# A nanobody meets a sensory transduction regulator

Let's begin with a tyrosine. It sits on a strand of our target, a sensory transduction regulator from Burkholderiales, in a site that also takes in a helix and a proline-glycine turn.

The target: MPIDAKELAQRYVNALTEIGVVAKIDDESDVVFKMPGVGSFYISLDAENDPEFMRLVYPNFYSNKDVGPVLTTINSVNMKNKAVKLWARERDGEHNVSASIESFLAGSNQAPDTALLTATLERCIAAIRAGVASFAKESEGSI

Our starting binder, a nanobody: QVQLQESGGGLVQAGGSLRLSCAASGNISYIINMGWYRQAPGKEREFVAAIKHNGDTDYADSVKGRFTISRDNAKNTVYLQMNSLKPEDTAVYYCASILQGYWGQGTQVTVSS

Predicted starting complex, target first:
Amino acid sequence: MPIDAKELAQRYVNALTEIGVVAKIDDESDVVFKMPGVGSFYISLDAENDPEFMRLVYPNFYSNKDVGPVLTTINSVNMKNKAVKLWARERDGEHNVSASIESFLAGSNQAPDTALLTATLERCIAAIRAGVASFAKESEGSI
Amino acid sequence: QVQLQESGGGLVQAGGSLRLSCAASGNISYIINMGWYRQAPGKEREFVAAIKHNGDTDYADSVKGRFTISRDNAKNTVYLQMNSLKPEDTAVYYCASILQGYWGQGTQVTVSS
Repeated sequence: MPIDAKELAQRYVNALTEIGVVAKIDDESDVVFKMPGVGSFYISLDAENDPEFMRLVYPNFYSNKDVGPVLTTINSVNMKNKAVKLWARERDGEHNVSASIESFLAGSNQAPDTALLTATLERCIAAIRAGVASFAKESEGSI
Repeated sequence: QVQLQESGGGLVQAGGSLRLSCAASGNISYIINMGWYRQAPGKEREFVAAIKHNGDTDYADSVKGRFTISRDNAKNTVYLQMNSLKPEDTAVYYCASILQGYWGQGTQVTVSS
């Protein structure tokens, strides 16, 4: 039987609370939280179709009109860093860079247990932060 | 490496205003999140405000509506406009990018009652 969307989101909120992070469930049953000084993250969930899958995102942290250097840096960071995926999307003539970890955390059609979420989320947040820092370092000095 | 230098601190009466500046030695467009942190004597350092490269801002609840963070890439500077200051805002204020590990040396803000 599929897990309720709010119940799945609440598991993530509970796990984040255990690692000291205050999170909220939004109107779409996604999980949102802020890391002071870092910014906002969201976890996109699909309890009906894909309860095992987590999409943790740090959105739109960098933008540039010039796509070439953006894509080159993204590829370099993705090659050198575990777990994190950086990607760009164009909006209003700007190429916006986001970082995410998107992964299965349970078997097919199973919600992740709380112990796995608690053990994993802090490391995922750290991996995203490391990838973002790596991106910034490789972009440094271009001006 | 980027180096950060705060300025604009000082003594001000409660209800007054100050504008802090954080000058960077390099181009601040590389700095993903620039922010302000403060530490009162005997207290842990706490988050005050941050601004992302894309302009998005975030504030601690204790300063919302009173403080405004901004960045000026042409001047390689981040600002913190502090209005309606209270004695509890007294602290050393640091600018920093905690994602990238850059910290300033701090500037003292003292709000007298």

That tyrosine is the target's Y58, counting sequentially along each chain rather than by an antibody scheme. Every structure here is predicted, and every change in binding is a computed judgment of the interface, not a measurement. In each round, a script edits the best design so far, which we'll call the incumbent.

## CDR2 and the neighboring loops

Round 1 is N54→D, in CDR2, where the asparagine hydrogen-bonds to the backbone of target N60. The modelled interaction gets stronger, and the edit joins the incumbent. D54 now simply rests against N60, but binder H53 gains a hydrogen bond to target S63. Binder D56 bonds to the target's S40 backbone and takes over from binder D58 in a salt bridge with target K34. The benefit may come from this resettling of the loop.

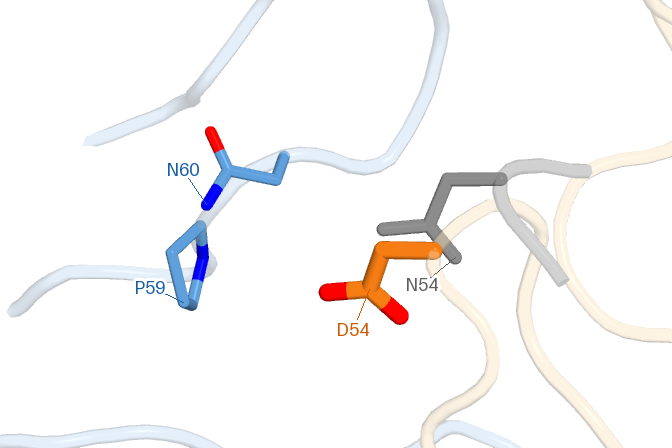
N54→D beside target P59 and N60, with the old side chain gray, the new one orange and the target's residues blue. Only one of the repeated predictions is pictured each time, with dashes for its possible hydrogen bonds; the text follows the consensus of the predictions, so the two can differ.

Round 2 brings S29→T/Y30→F/L99→H. In CDR1, S29 grazes target Y62 and Y30 lies against S139, E140 and I143; in CDR3, L99 touches target V38 and R129. The modelled interaction weakens, so the incumbent stays. F30 now meets target Y62 and S139, while H99 hydrogen-bonds to Y58 and touches V132, which binder I32 lets go. A polar histidine may suit this greasy patch poorly, though we can't separate the edits.

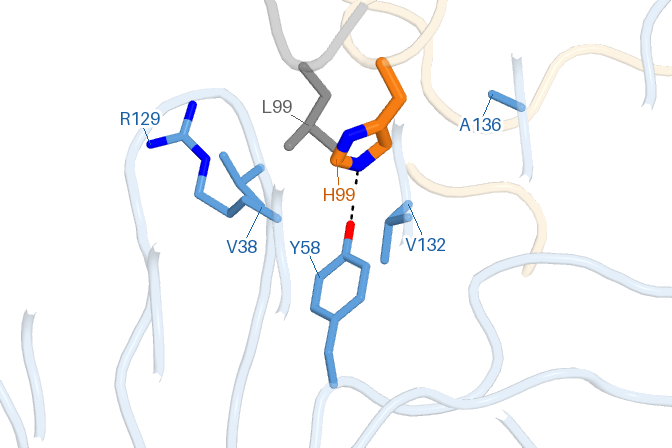
L99→H among target V38, Y58, R129 and V132.

In round 3 we have I32→V/A50→Q/D56→N. I32, in CDR1, sits against target F61, V132 and A136. In CDR2, A50 brushes target G37, and D56 bonds with K34 and S40. The modelled interaction becomes far weaker, with no reliable placement of the binder and so no new contacts to inspect. Losing the charge opposite K34 could contribute.

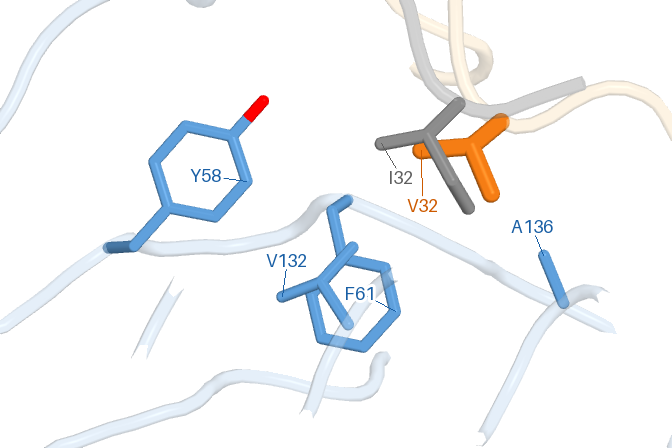
I32→V with target Y58, F61, V132 and A136.

Round 4 tries I28→T/K52→F/D54→N. I28, in CDR1, has no lasting partner. K52, in CDR2, lies against target Y58 and hydrogen-bonds to the P59 backbone, while D54 touches N60. We get a much weaker modelled interaction and an uncertain pose. Phenylalanine cannot make lysine's hydrogen bond, and round 1 is undone; both may matter.

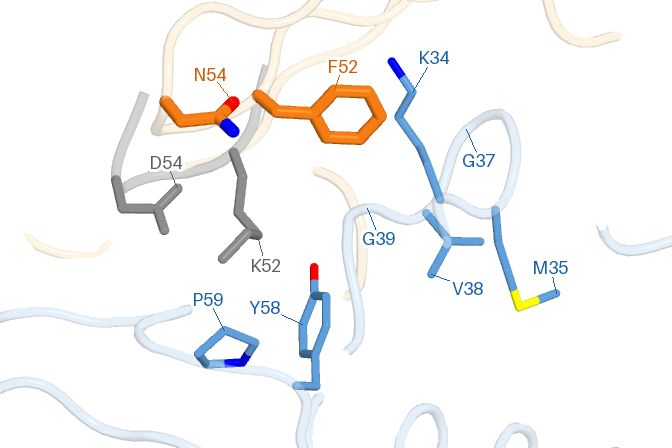
K52→F/D54→N, shown with target K34, G37, Y58 and P59.

## Between the strands and the helix

Round 5 is Y30→T alone, replacing the ring that leans on target S139, E140 and I143. The modelled interaction holds about level, and we keep the incumbent. T30 still reaches S139 and E140, and binder N27 picks up the E140 backbone, so the ring seems dispensable in this pose.

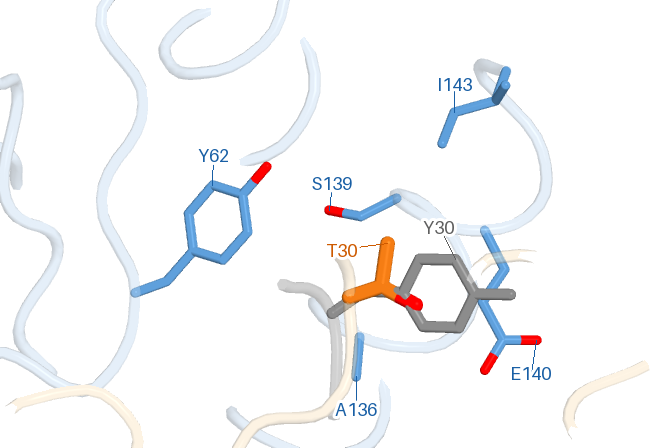
Y30→T near target S139, E140 and I143.

Round 6 combines Y30→F/K52→Y/L99→P, changing the residues that meet the target's helix end, its Y58 and P59, and its V38 and R129, respectively. The modelled interaction weakens sharply, and no trustworthy pose emerges. Proline may distort CDR3, or the lysine's contacts may be missed.

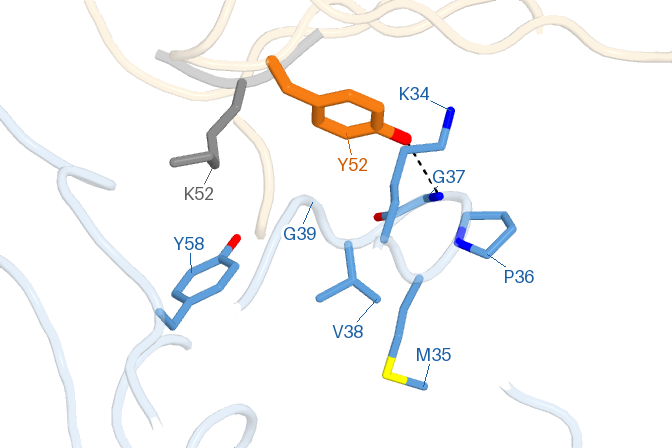
K52→Y alongside target K34 through G39 and Y58.

For round 7, take S29→L/I32→M/L99→S. S29 only skims target Y62, but I32 covers F61, V132 and A136, and L99 covers V38 and R129. The result is a far weaker modelled interaction, without a convincing arrangement. One plausible cost is that serine offers little to the nonpolar surface that leucine covered.

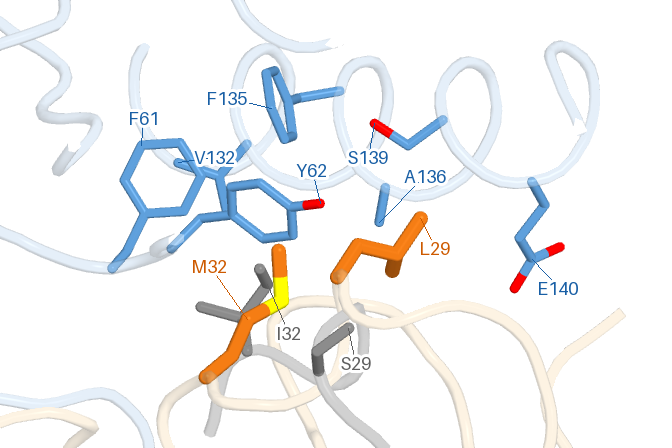
S29→L/I32→M with target F61, Y62, V132 and A136.

Round 8 tests I32→P, at that same contact with target F61, V132 and A136. The modelled interaction gets weaker, and I32 stays. Proline keeps the two helix contacts but gives up F61, and binder Y30 moves from target S139 to F61. In this pose, the compact ring apparently cannot span strand and helix.

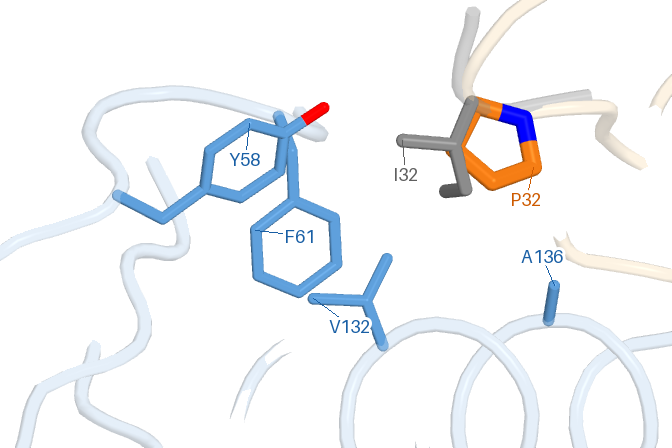
I32→P beside target Y58, F61, V132 and A136.

## Around the proline-glycine turn

Round 9 is D54→G/I98→N/L99→P. D54 touches target N60, while in CDR3, I98 rests on target G37 and L99 on V38 and R129. The modelled interaction is much weaker, and the binder's position is unresolved. Removing adjacent hydrophobic side chains while constraining the CDR3 backbone is a possible cause.

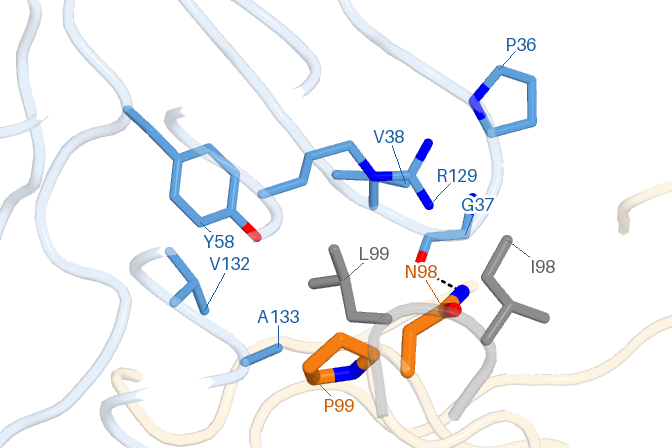
I98→N/L99→P near target G37, V38, R129 and V132.

Round 10 isolates K52→Y, exchanging the lysine that touches target Y58 and bonds to the P59 backbone. This single edit leaves the modelled interaction far weaker, with no dependable pose. I'd infer that the incumbent's arrangement relies on the lysine's bond or lacks room for a ring.

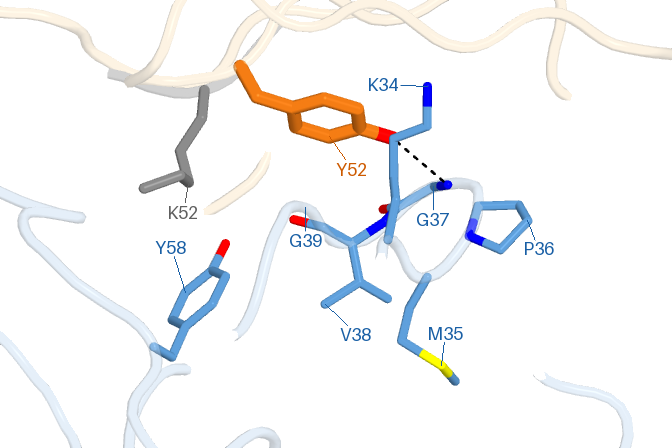
K52→Y with target K34, G37, V38, G39 and Y58.

Round 11 makes I32→L/K52→V/D56→R. I32 spans target F61 and the helix, K52 meets Y58 and P59, and D56 pairs with K34. The modelled interaction weakens greatly, and the complex can't be placed with confidence. Arginine would put a positive charge opposite target K34, a likely penalty, though not an isolated one.

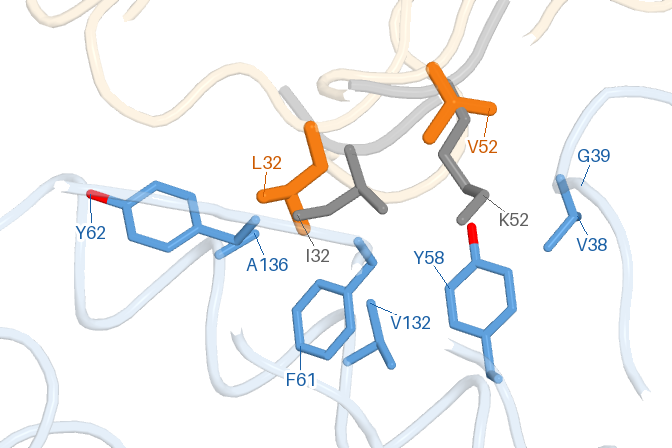
I32→L/K52→V among target V38, Y58, F61 and V132.

## CDR3 and CDR1

Round 12, G101→V, changes a CDR3 glycine with no consistent target contact. The modelled interaction comes out far weaker, with no credible pose. Contacts don't explain this; perhaps the loop needs a backbone shape that glycine allows.

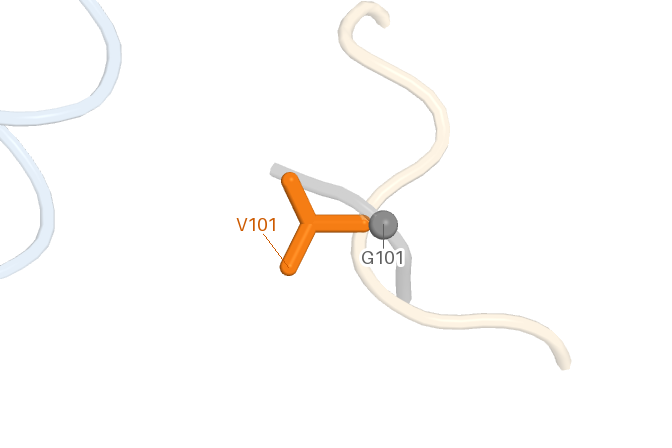
G101→V laid onto the earlier design's pose, with no target residue close enough to draw.

Round 13 is Y30→S, back at the contact with target S139, E140 and I143. There is little change in the modelled interaction, and the incumbent remains. Serine keeps S139 and E140, and binder N27 bonds to both their backbones. As with threonine, a small polar residue seems sufficient here.

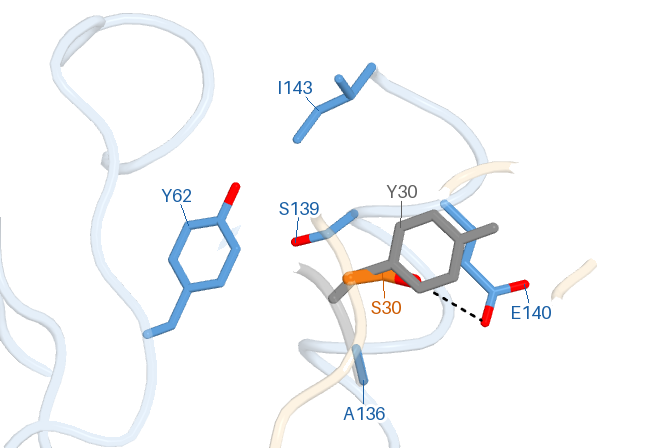
Y30→S beside target S139, E140 and I143.

Round 14 gives us N27→M/I32→E/T57→D. N27 grazes target I143, I32 lies on F61, V132 and A136, and the backbone of T57, in CDR2, bonds to target K34. The modelled interaction turns much weaker, leaving the pose in doubt. Burying a glutamate among nonpolar residues may be part of the cost.

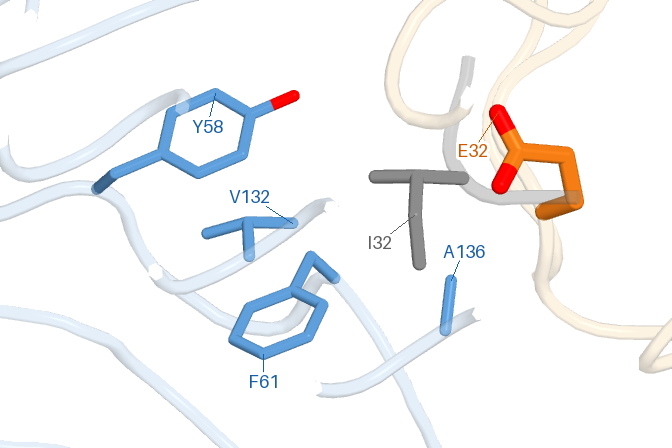
I32→E with target Y58, F61, V132 and A136.

Round 15 is I32→P/K52→Y/L99→W. Recall that I32 touches target F61 and the helix, K52 holds Y58 and P59, and L99 meets V38 and R129. The modelled interaction gets stronger, and all three edits enter the incumbent.

The pose shifts. W99 nestles among target M35, V38, F41, Y58, I125, I128, R129 and V132, a largely hydrophobic pocket that suits a broad indole ring. Y52 lies along target K34, G37, V38 and G39, bonding to the G37 backbone. P32 settles on target N60, F61 and Y62, and binder N27 gains bonds to Y62 and N64.

Notice that I32→P and K52→Y each lose on their own. Tryptophan may anchor a new pose in which both fit, but it is never tested alone, so the credit belongs to the combination.

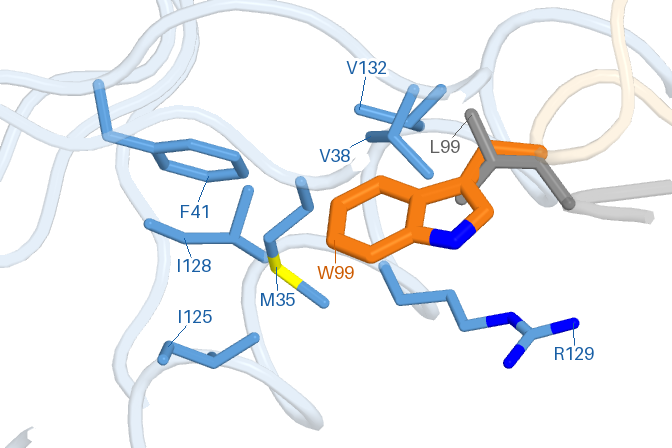
L99→W among target M35, V38, F41, I125, I128, R129 and V132.

## Along the strand at target S63

Round 16 repeats Y30→T, but the tyrosine now rests on target S63. This time the modelled interaction weakens, and Y30 stays. T30 still touches S63 and adds a backbone-to-backbone bond with it, while binder S29 meets target N64. These contacts don't explain the loss, but an edit that is neutral in one pose evidently need not be in another.

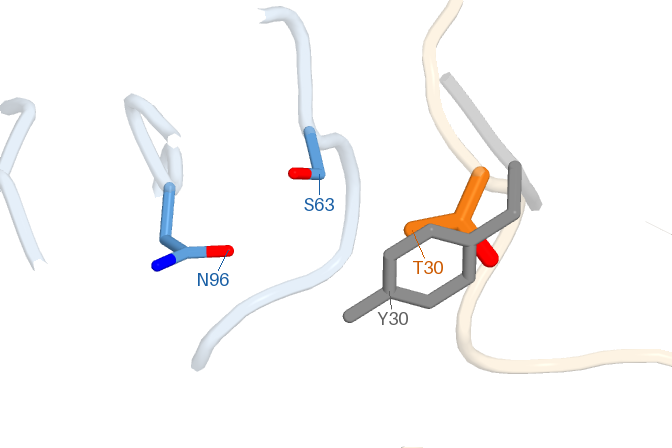
Y30→T with target S63 and N96.

Round 17 is I28→T, where the isoleucine now lies against target Y62. The modelled interaction is about as strong as before, so the incumbent stands. T28 bonds to target N64 and the K65 backbone and touches D66, while binder N27 loses its bonds to Y62 and N64. The gains and losses probably cancel.

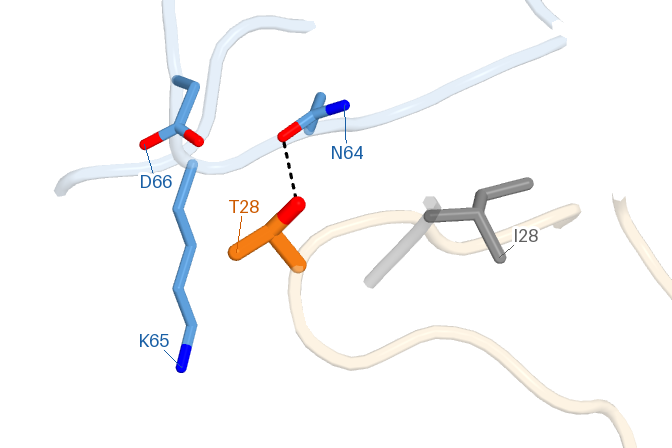
I28→T near target N64, K65 and D66, with the old binder laid onto the new pose.

## What this target wants

The best design overall is the one from round 15: QVQLQESGGGLVQAGGSLRLSCAASGNISYIPNMGWYRQAPGKEREFVAAIYHDGDTDYADSVKGRFTISRDNAKNTVYLQMNSLKPEDTAVYYCASIWQGYWGQGTQVTVSS

It carries I32→P/K52→Y/N54→D/L99→W. Its modelled interaction is far stronger than the starting design's, and its interface is predicted with moderate confidence.

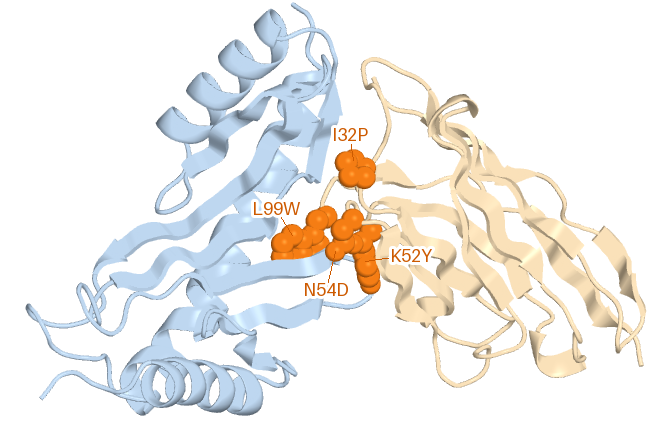
The whole final complex, with the target pale blue, the binder pale orange and the side chains that differ from the start as orange spheres.

The predictions favor a set of three binder residues: a large aromatic, tryptophan, at 99 in the pocket beside target Y58; a tyrosine at 52 along the turn; and a compact proline at 32 against target N60 to Y62. Around them, the binder's hydrophobic F47 and I98 cover the turn, its acidic D56 and D58 pair with target K34, and its N27 and S29 hydrogen-bond along the strand from Y62 to K65. Aspartate at 54 helps in the earlier pose, perhaps indirectly, and tyrosine at 30 beats threonine in the final one.

The predictions disfavor replacing binder G101 with valine, and adding P32 or Y52 alone. Designs with histidine, serine or proline at 99, a charge at 32, or no acid at 56 also fare worse, though always alongside other edits. For this target, judge binder positions 32, 52 and 99 together, because the favored side chain at one appears to depend on the others.